# An antibody Fv against a fungal cytochrome c oxidase copper chaperone

Target, the cytochrome c oxidase copper chaperone from Basidiomycota: MALTPAEASDPKKNPLNPEGLKPCCVCPETKKLRDECFLFNGSNADSSNGSTDACKDVLEAHKACMRSFGFPV

Starting Fv: VH: QVQLQQSGAELVRPGASVTLSCKASGYNFTYLLMHWVKQTPVHGLEWIGTIFPFIDNTAYNQKFKGKAILTAGKSSSTAYMELRSLTSEDSAVYYCTGEYDDINYWGQGTLVTVSA VL: DVVMTQTPLSLPVSLGDQASISCRSSQSLDLPDVPVRLHWYLQKPGQSPNLLIYKVSNRFSGVPDRFSGSGSGTDFTLKISRVEAEDLGVYFCSQLTLLPVTFGGGTKLEIK

Folding the sequences together gives this model.
Amino acid sequence: MALTPAEASDPKKNPLNPEGLKPCCVCPETKKLRDECFLFNGSNADSSNGSTDACKDVLEAHKACMRSFGFPV
Amino acid sequence: QVQLQQSGAELVRPGASVTLSCKASGYNFTYLLMHWVKQTPVHGLEWIGTIFPFIDNTAYNQKFKGKAILTAGKSSSTAYMELRSLTSEDSAVYYCTGEYDDINYWGQGTLVTVSA
Amino acid sequence: DVVMTQTPLSLPVSLGDQASISCRSSQSLDLPDVPVRLHWYLQKPGQSPNLLIYKVSNRFSGVPDRFSGSGSGTDFTLKISRVEAEDLGVYFCSQLTLLPVTFGGGTKLEIK
Repeated sequence: MALTPAEASDPKKNPLNPEGLKPCCVCPETKKLRDECFLFNGSNADSSNGSTDACKDVLEAHKACMRSFGFPV
Repeated sequence: QVQLQQSGAELVRPGASVTLSCKASGYNFTYLLMHWVKQTPVHGLEWIGTIFPFIDNTAYNQKFKGKAILTAGKSSSTAYMELRSLTSEDSAVYYCTGEYDDINYWGQGTLVTVSA
Repeated sequence: DVVMTQTPLSLPVSLGDQASISCRSSQSLDLPDVPVRLHWYLQKPGQSPNLLIYKVSNRFSGVPDRFSGSGSGTDFTLKISRVEAEDLGVYFCSQLTLLPVTFGGGTKLEIK
């Protein structure tokens, strides 16, 4: 499945996302973890250096969730 | 730093089922995107499917739907793969592999031999 | 599915030679703002695949600088500048950007 984000949101093109959820909405549990971490830690939420980045693990979890629904992130 | 330890070799009869396990350490298991991969000389490496344990979301390669079932034990930090209705074509080395930081960490592999 | 085609299937070399292995995808792996998760592995008998290069060109920790990766779109290359005995084995490419995850058929690097 060589899908753009728009195509990954289309359930006819992406059988791993049968409800047709958009990136904003497909992984609410991990998105909440990511957003809460960003709120507490400000601009250091992106990968900066090493495993000691305060939000690296929840960002990775959200990417993992998105990938399990076929989103190319 | 992610480490994956797979269960030992299996010798099984045609028609039976087997469950393989993959225990993760060195990272929060529920955050790992866990893949299973089959390796044979004839077909090389083939992706079977994936599980994201935090929400128990699974995705399967269509080729392996109905053959493989992926589950996870969150409290034991262990991913499982059941292979059903075994035939000689299911004889292979099976790997689990987990994604972290765009790096894939691999278990050591489990040999499954299906023999009458 | 994205088909990954490796060439050559067998690559006989003398120690110290440069080696070059090609991996081609059946469709472009380039997407806006998405890293190309094209990885290279070396597998020796009885072992799992050992990561060499991730995301096209990044050497994994501990991998010697004689290994380099390059490419984009559908064409990807692994180069070994001076082959050593420890480099012998089977090399695989893989792409993980798009499900299903797919792998190249392998290239056996062996002594002439």

The site centred on a helical face running from K56 to F69, flanked by E29, T30 and L33. The antibody's heavy chain covered this face, while its light chain reached R67, L16 and the target's two ends, at A2, P72 and V73. Antibody residues carry the prefix HC or LC and are numbered sequentially along each chain; unprefixed residues belong to the target.

All structures and outcomes were computed rather than measured, with the effect of each replacement inferred from the predicted interface.

## The helical face and its rim

The first design combined HC Y100L with LC L98R. The tyrosine, in CDR-H3, had hydrogen-bonded to D57 and rested against E60, while the leucine, in CDR-L3, had touched A2. According to the structural model, the pair greatly decreased binding relative to the starting design. No reliable pose emerged. Leucine cannot make the tyrosine's hydrogen bond, and arginine may have suited the nonpolar N-terminus poorly, but the effects could not be separated.

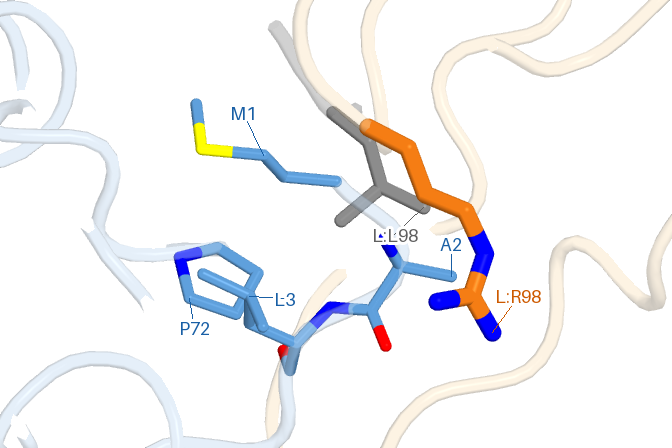
LC L98R laid onto the earlier pose near M1, A2, L3 and P72, with the old side chain gray, the new one orange and target residues blue. These views use one predicted model apiece and draw its polar contacts as dashes; the discussion ignores those that don't recur across predictions.

HC N57H changed a CDR-H2 asparagine that had hydrogen-bonded to both the backbone and side chain of S68 and lain against S68 and F69. Benchmarked against the running best, the variant ranked higher for predicted binding and was carried forward. Histidine kept the backbone bond and the packing but lost the side-chain bond, and HC T50 came against S68. A snugger fit around that serine may have helped.

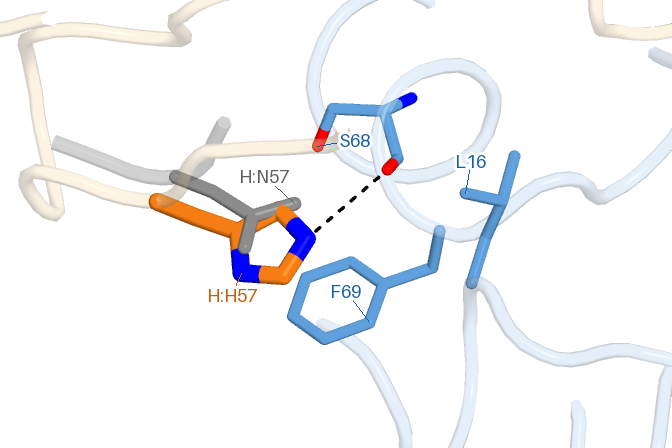
HC N57H beside L16, S68 and F69.

Next came HC Y27D with HC I55F. The CDR-H1 tyrosine had leaned on D57, and the CDR-H2 isoleucine had sat among E29, C65 and F69. Predicted affinity declined steeply from the running best. The complex could not be placed with confidence, leaving repulsion from D57 and crowding by the phenylalanine as possibilities only.

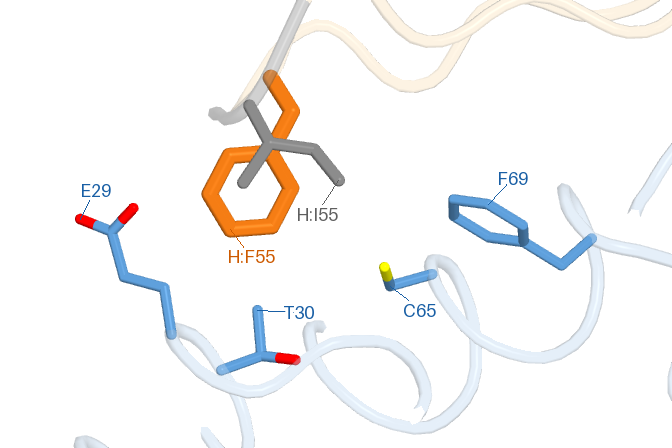
HC I55F among E29, T30, C65 and F69.

HC D101N neutralised a CDR-H3 aspartate that had formed a salt bridge with K56 but also lain near the acidic E60, to which its backbone hydrogen-bonded. In the model, binding was essentially unaffected, and the replacement was not kept. Asparagine retained only the backbone bond, while HC Y27 gained a hydrogen bond to D57. Lost attraction and relieved repulsion may have roughly cancelled.

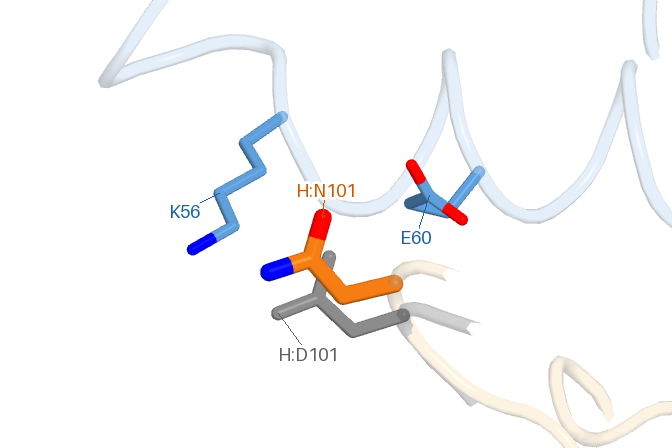
HC D101N with K56 and E60.

HC H57F was paired with LC L98P, changing the histidine that held S68 and F69 and the leucine beside A2. Against the running best, this design ranked far lower for predicted binding. It gave no dependable pose. Phenylalanine has no side-chain donor for the S68 backbone, and proline could have distorted CDR-L3, so either might have been responsible.

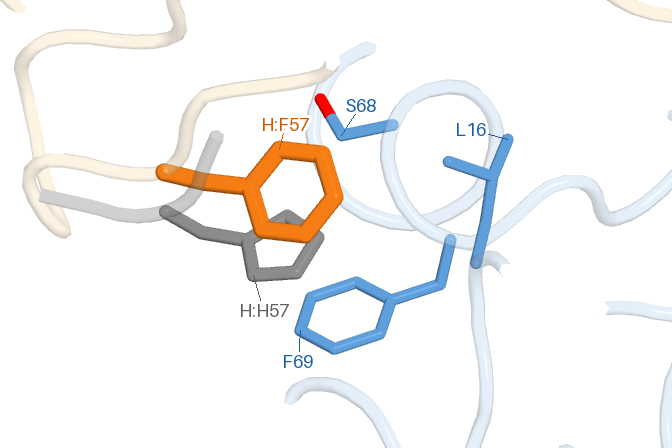
HC H57F beside L16, S68 and F69.

## The charged patch and CDR-L1

HC D101S, LC L31S and LC R37Y were introduced together. The aspartate had lain between K56 and E60; in CDR-L1, the leucine had touched P72 and the arginine had pressed against the like-charged R67. Expected affinity improved over the running best, and all three replacements were kept.

HC S101 hydrogen-bonded to K56 and preserved the backbone bond to E60, LC Y37 bonded to K63, and LC S31 made no lasting contact. R67 lost its salt bridge to HC D102, which now paired with K63 alone, but gained packing from HC E99 and a bond from the LC L96 backbone. Relief of like-charge contacts in both chains was a plausible explanation, though no single replacement could be credited.

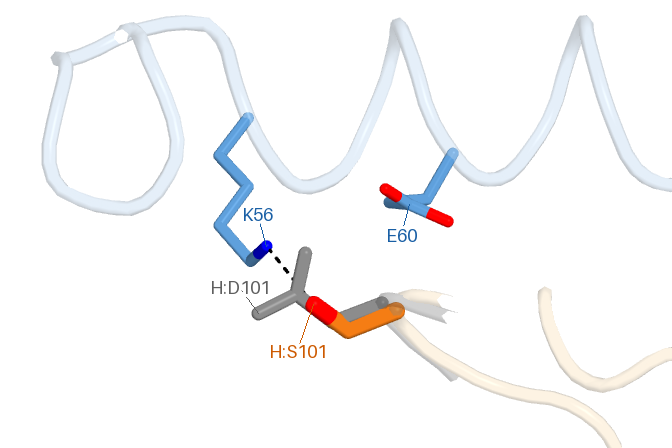
HC D101S with K56 and E60.

HC H57N then restored the original residue at S68 and F69, alongside LC L29W at a CDR-L1 position with no stable target contact. The model predicted increased binding, and this became the running best. The asparagine again bonded to both backbone and side chain of S68, and the tryptophan reached A2. LC P35 settled against P72 and V73, and LC L98 against L3. Meanwhile LC Y37 let go of K63, LC V34 left V73, and HC E99 lost its packing on R67. Since histidine had earlier outranked asparagine, a better light-chain fit against the termini seemed the likelier cause, but the tryptophan was never tested alone.

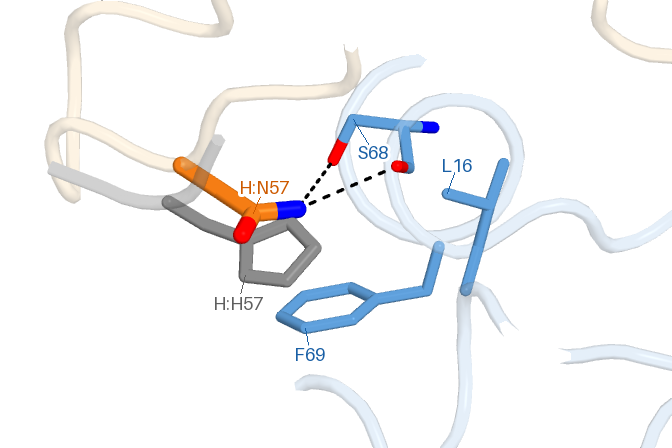
HC H57N beside L16, S68 and F69.

HC S101Y put a large ring in place of the serine that bonded to K56 and, through its backbone, to E60. Compared with the running best, it ranked far lower for modelled binding. The tyrosine packed against K56 and E60 and bonded to the backbones of K56 and D57, but neighbouring HC Y100 lost its hold on D57 and E60. The new ring apparently displaced contacts worth more than its own.

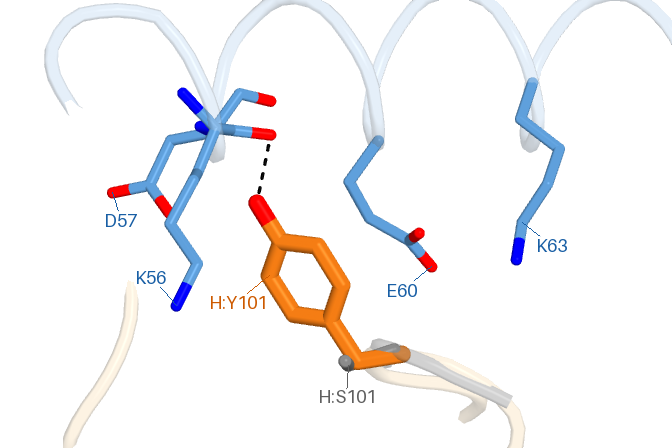
HC S101Y with K56, D57, E60 and K63.

## Between the helices and out to the termini

HC Y31N and HC E99Q altered a CDR-H1 tyrosine that spanned L33, D57, V58 and A61 and a CDR-H3 glutamate salt-bridged to R67. Computed affinity declined from the running best. Neither new residue held a steady contact, and the pose shifted, separating HC L33 from A64 and HC F52 from T30 and breaking the HC S101 bond to K56. The ring, the charge or both had probably helped keep the antibody in register.

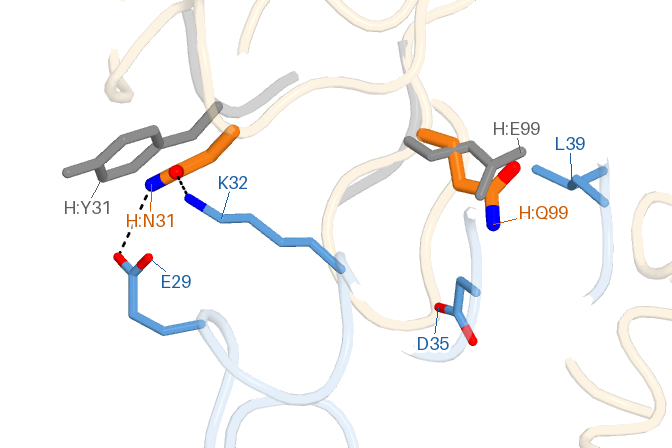
HC Y31N and HC E99Q, with the old binder laid onto the new pose and E29, K32, D35 and L39 drawn.

The next design carried HC F52V, HC Y100E and LC S31T. The CDR-H2 phenylalanine had covered T30, A61, A64 and C65, the tyrosine had engaged D57 and E60, and the serine had only grazed T4. According to the model, binding decreased sharply. No trustworthy pose remained to inspect, but valine would cover less of the nonpolar patch, and glutamate would bring negative charge to an already acidic spot.

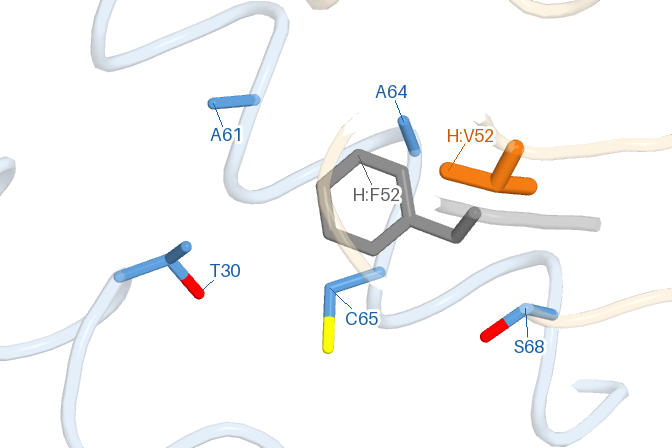
HC F52V with T30, A61, A64, C65 and S68.

HC I55H came with LC Q27F. The isoleucine had contacted E29 and F69, and the CDR-L1 glutamine M1 and A2. Set against the running best, the variant ranked lower for predicted binding. The antibody docked differently, with the histidine hydrogen-bonded to E36 and the phenylalanine against D46. These contacts lay outside the original site and did not explain why it had been abandoned.

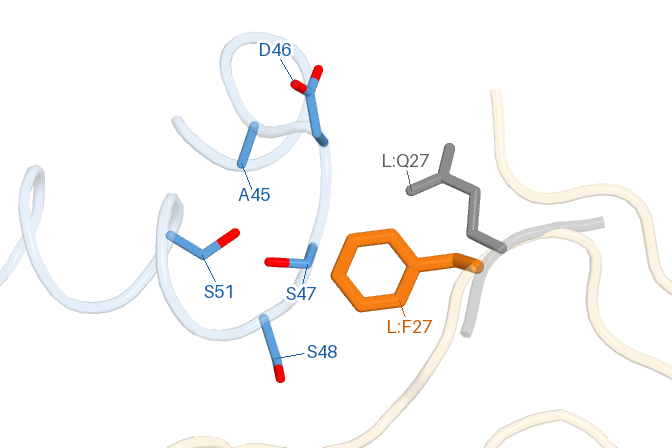
LC Q27F, with the old binder laid onto the new pose and A45, D46, S47, S48 and S51 drawn.

HC S101N, LC S28H and LC Y37D followed. The heavy-chain serine had bonded to K56 and E60, and the light-chain serine had brushed M1 and A2. The tyrosine by now lay against R67 and V73, bonding to the latter's backbone. Predicted affinity fell far below the running best, and the pose was uncertain. Asparagine had been tolerated at HC 101 in an earlier background, so suspicion fell on the light-chain replacements, particularly the loss of the tyrosine's packing.

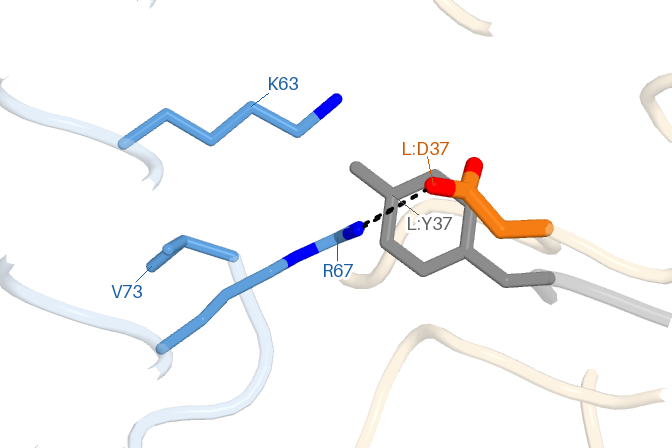
LC Y37D with K63, R67 and V73.

HC S101R revisited the serine at K56 and E60, together with LC V34T and LC P35N in CDR-L1. The valine had touched T4 and P72, and the proline P72 and V73. The model indicated decreased binding. Arginine kept the backbone bond and lay along E60, but brought its charge close to K56. The threonine only skimmed L3 and P72 and the asparagine retained just V73, although LC Y37 regained its bond to K63. Both repulsion and poorer cover of P72 could have contributed.

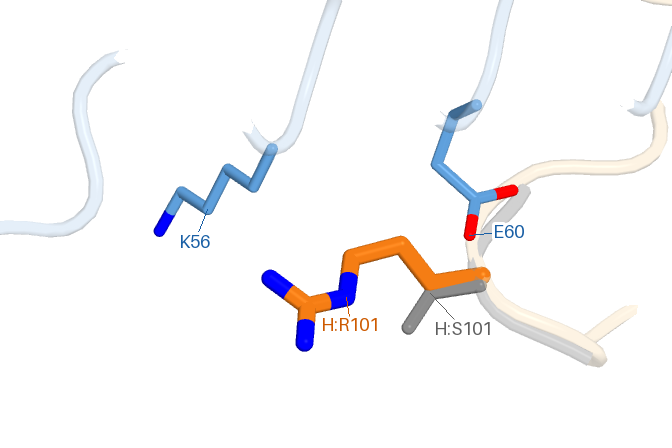
HC S101R with K56 and E60.

## Around D57 and S68

HC Y27D was then tried alone, replacing the tyrosine that rested on D57. Benchmarked against the running best, it ranked far lower for predicted binding. The aspartate found no stable partner and the pose shifted, pulling HC L33 off A64 and S68 and HC F52 off T30. The ring's modest contact seemed to steady the wider interface, and an acid facing D57 probably compounded its loss.

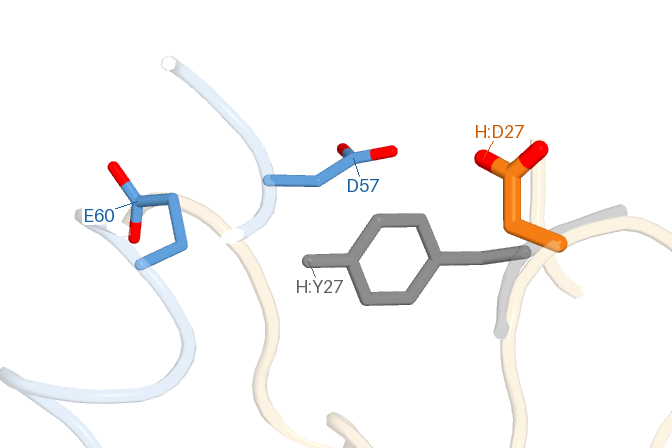
HC Y27D near D57 and E60.

Another design joined HC I55R, HC N57M and LC V34F. The isoleucine had met E29 and F69, the asparagine had bonded to S68 and touched F69, and the valine had contacted T4 and P72. Expected affinity declined from the running best. Arginine took over the hydrogen bonds to S68, methionine merely rested there, and phenylalanine spread across L3, T4, P5 and P72. HC F52 traded T30 for S68 and HC Y100 reached K56, while HC Y31 lost D57 and HC L33 lost A64. The additions apparently did not compensate for disturbed central packing.

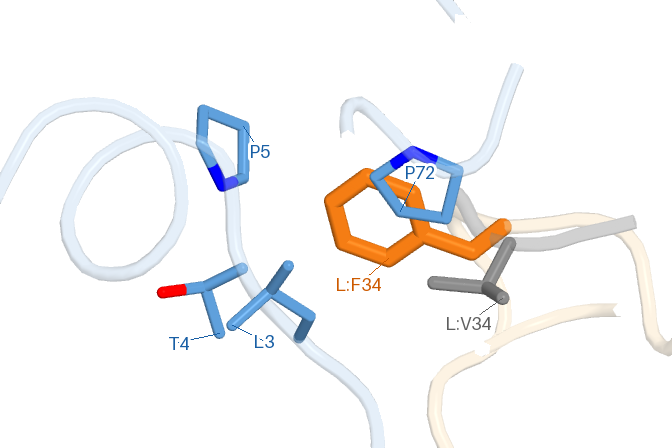
LC V34F with L3, T4, P5 and P72.

HC N57L and LC T97Y replaced the asparagine at S68 and F69 and a CDR-L3 threonine that touched P72 and bonded to R67 through its backbone. Modelled binding decreased greatly, and no convincing arrangement was found. Leucine's side chain could not have hydrogen-bonded to S68, and tyrosine may have been too large for the space beside P72.

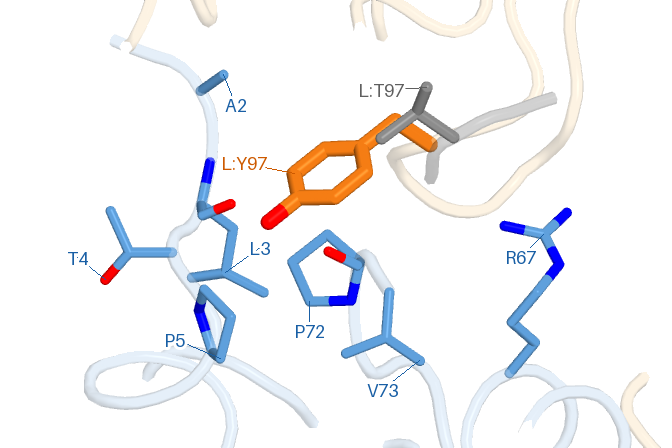
LC T97Y laid onto the earlier pose, with A2, L3, T4, P5, R67, P72 and V73.

HC Y27S with HC F54V exchanged two rings for smaller side chains. The first had lain on D57 and the second, in CDR-H2, on E29, T30 and L33. Relative to the running best, the pair ranked far lower for predicted binding. The pose was unresolved, but lost aromatic packing would fit both this result and that of HC Y27D; the valine's share remained unknown.

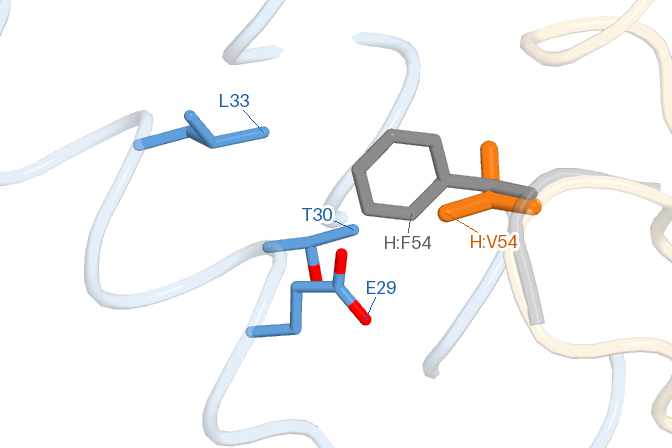
HC F54V with E29, T30 and L33.

## The interface as a whole

The best design overall was the one that introduced LC L29W, and it ranked far above the start for predicted binding. It also carried HC D101S, LC L31S and LC R37Y, with HC 57 returned to asparagine.

Final Fv: VH: QVQLQQSGAELVRPGASVTLSCKASGYNFTYLLMHWVKQTPVHGLEWIGTIFPFIDNTAYNQKFKGKAILTAGKSSSTAYMELRSLTSEDSAVYYCTGEYSDINYWGQGTLVTVSA VL: DVVMTQTPLSLPVSLGDQASISCRSSQSWDSPDVPVYLHWYLQKPGQSPNLLIYKVSNRFSGVPDRFSGSGSGTDFTLKISRVEAEDLGVYFCSQLTLLPVTFGGGTKLEIK

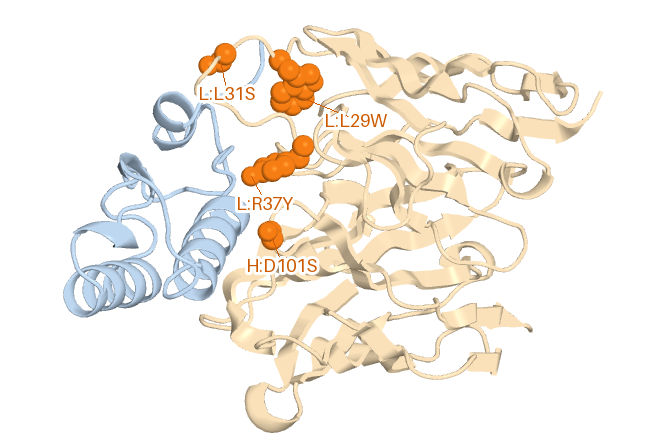
The whole final complex, with the target pale blue, the binder pale orange and side chains that differ from the start as orange spheres.

The predictions favoured aromatic cover of the helices: HC Y27 and HC Y100 at D57, and HC Y31, HC F52 and HC F54 over the surface around T30, L33 and A61. Of these, only HC Y27 was tested alone. They also favoured a hydrogen-bonding asparagine or histidine at HC 57 for S68, an aliphatic HC I55 beside F69, and a small polar residue at HC 101 between K56 and E60. The best design met R67 and K63 with the acidic HC E99 and HC D102, set the neutral LC Y37 against R67, and covered the termini with the nonpolar LC W29, LC V34, LC P35 and LC L98.

The predictions disfavoured an acid at HC 27, bulk at HC 101, and combinations that shrank the heavy-chain rings or put purely nonpolar side chains at HC 57. On this target, they favoured avoiding like-charge neighbours and adding contacts at the rim only where the heavy chain's packing on the helices stayed intact.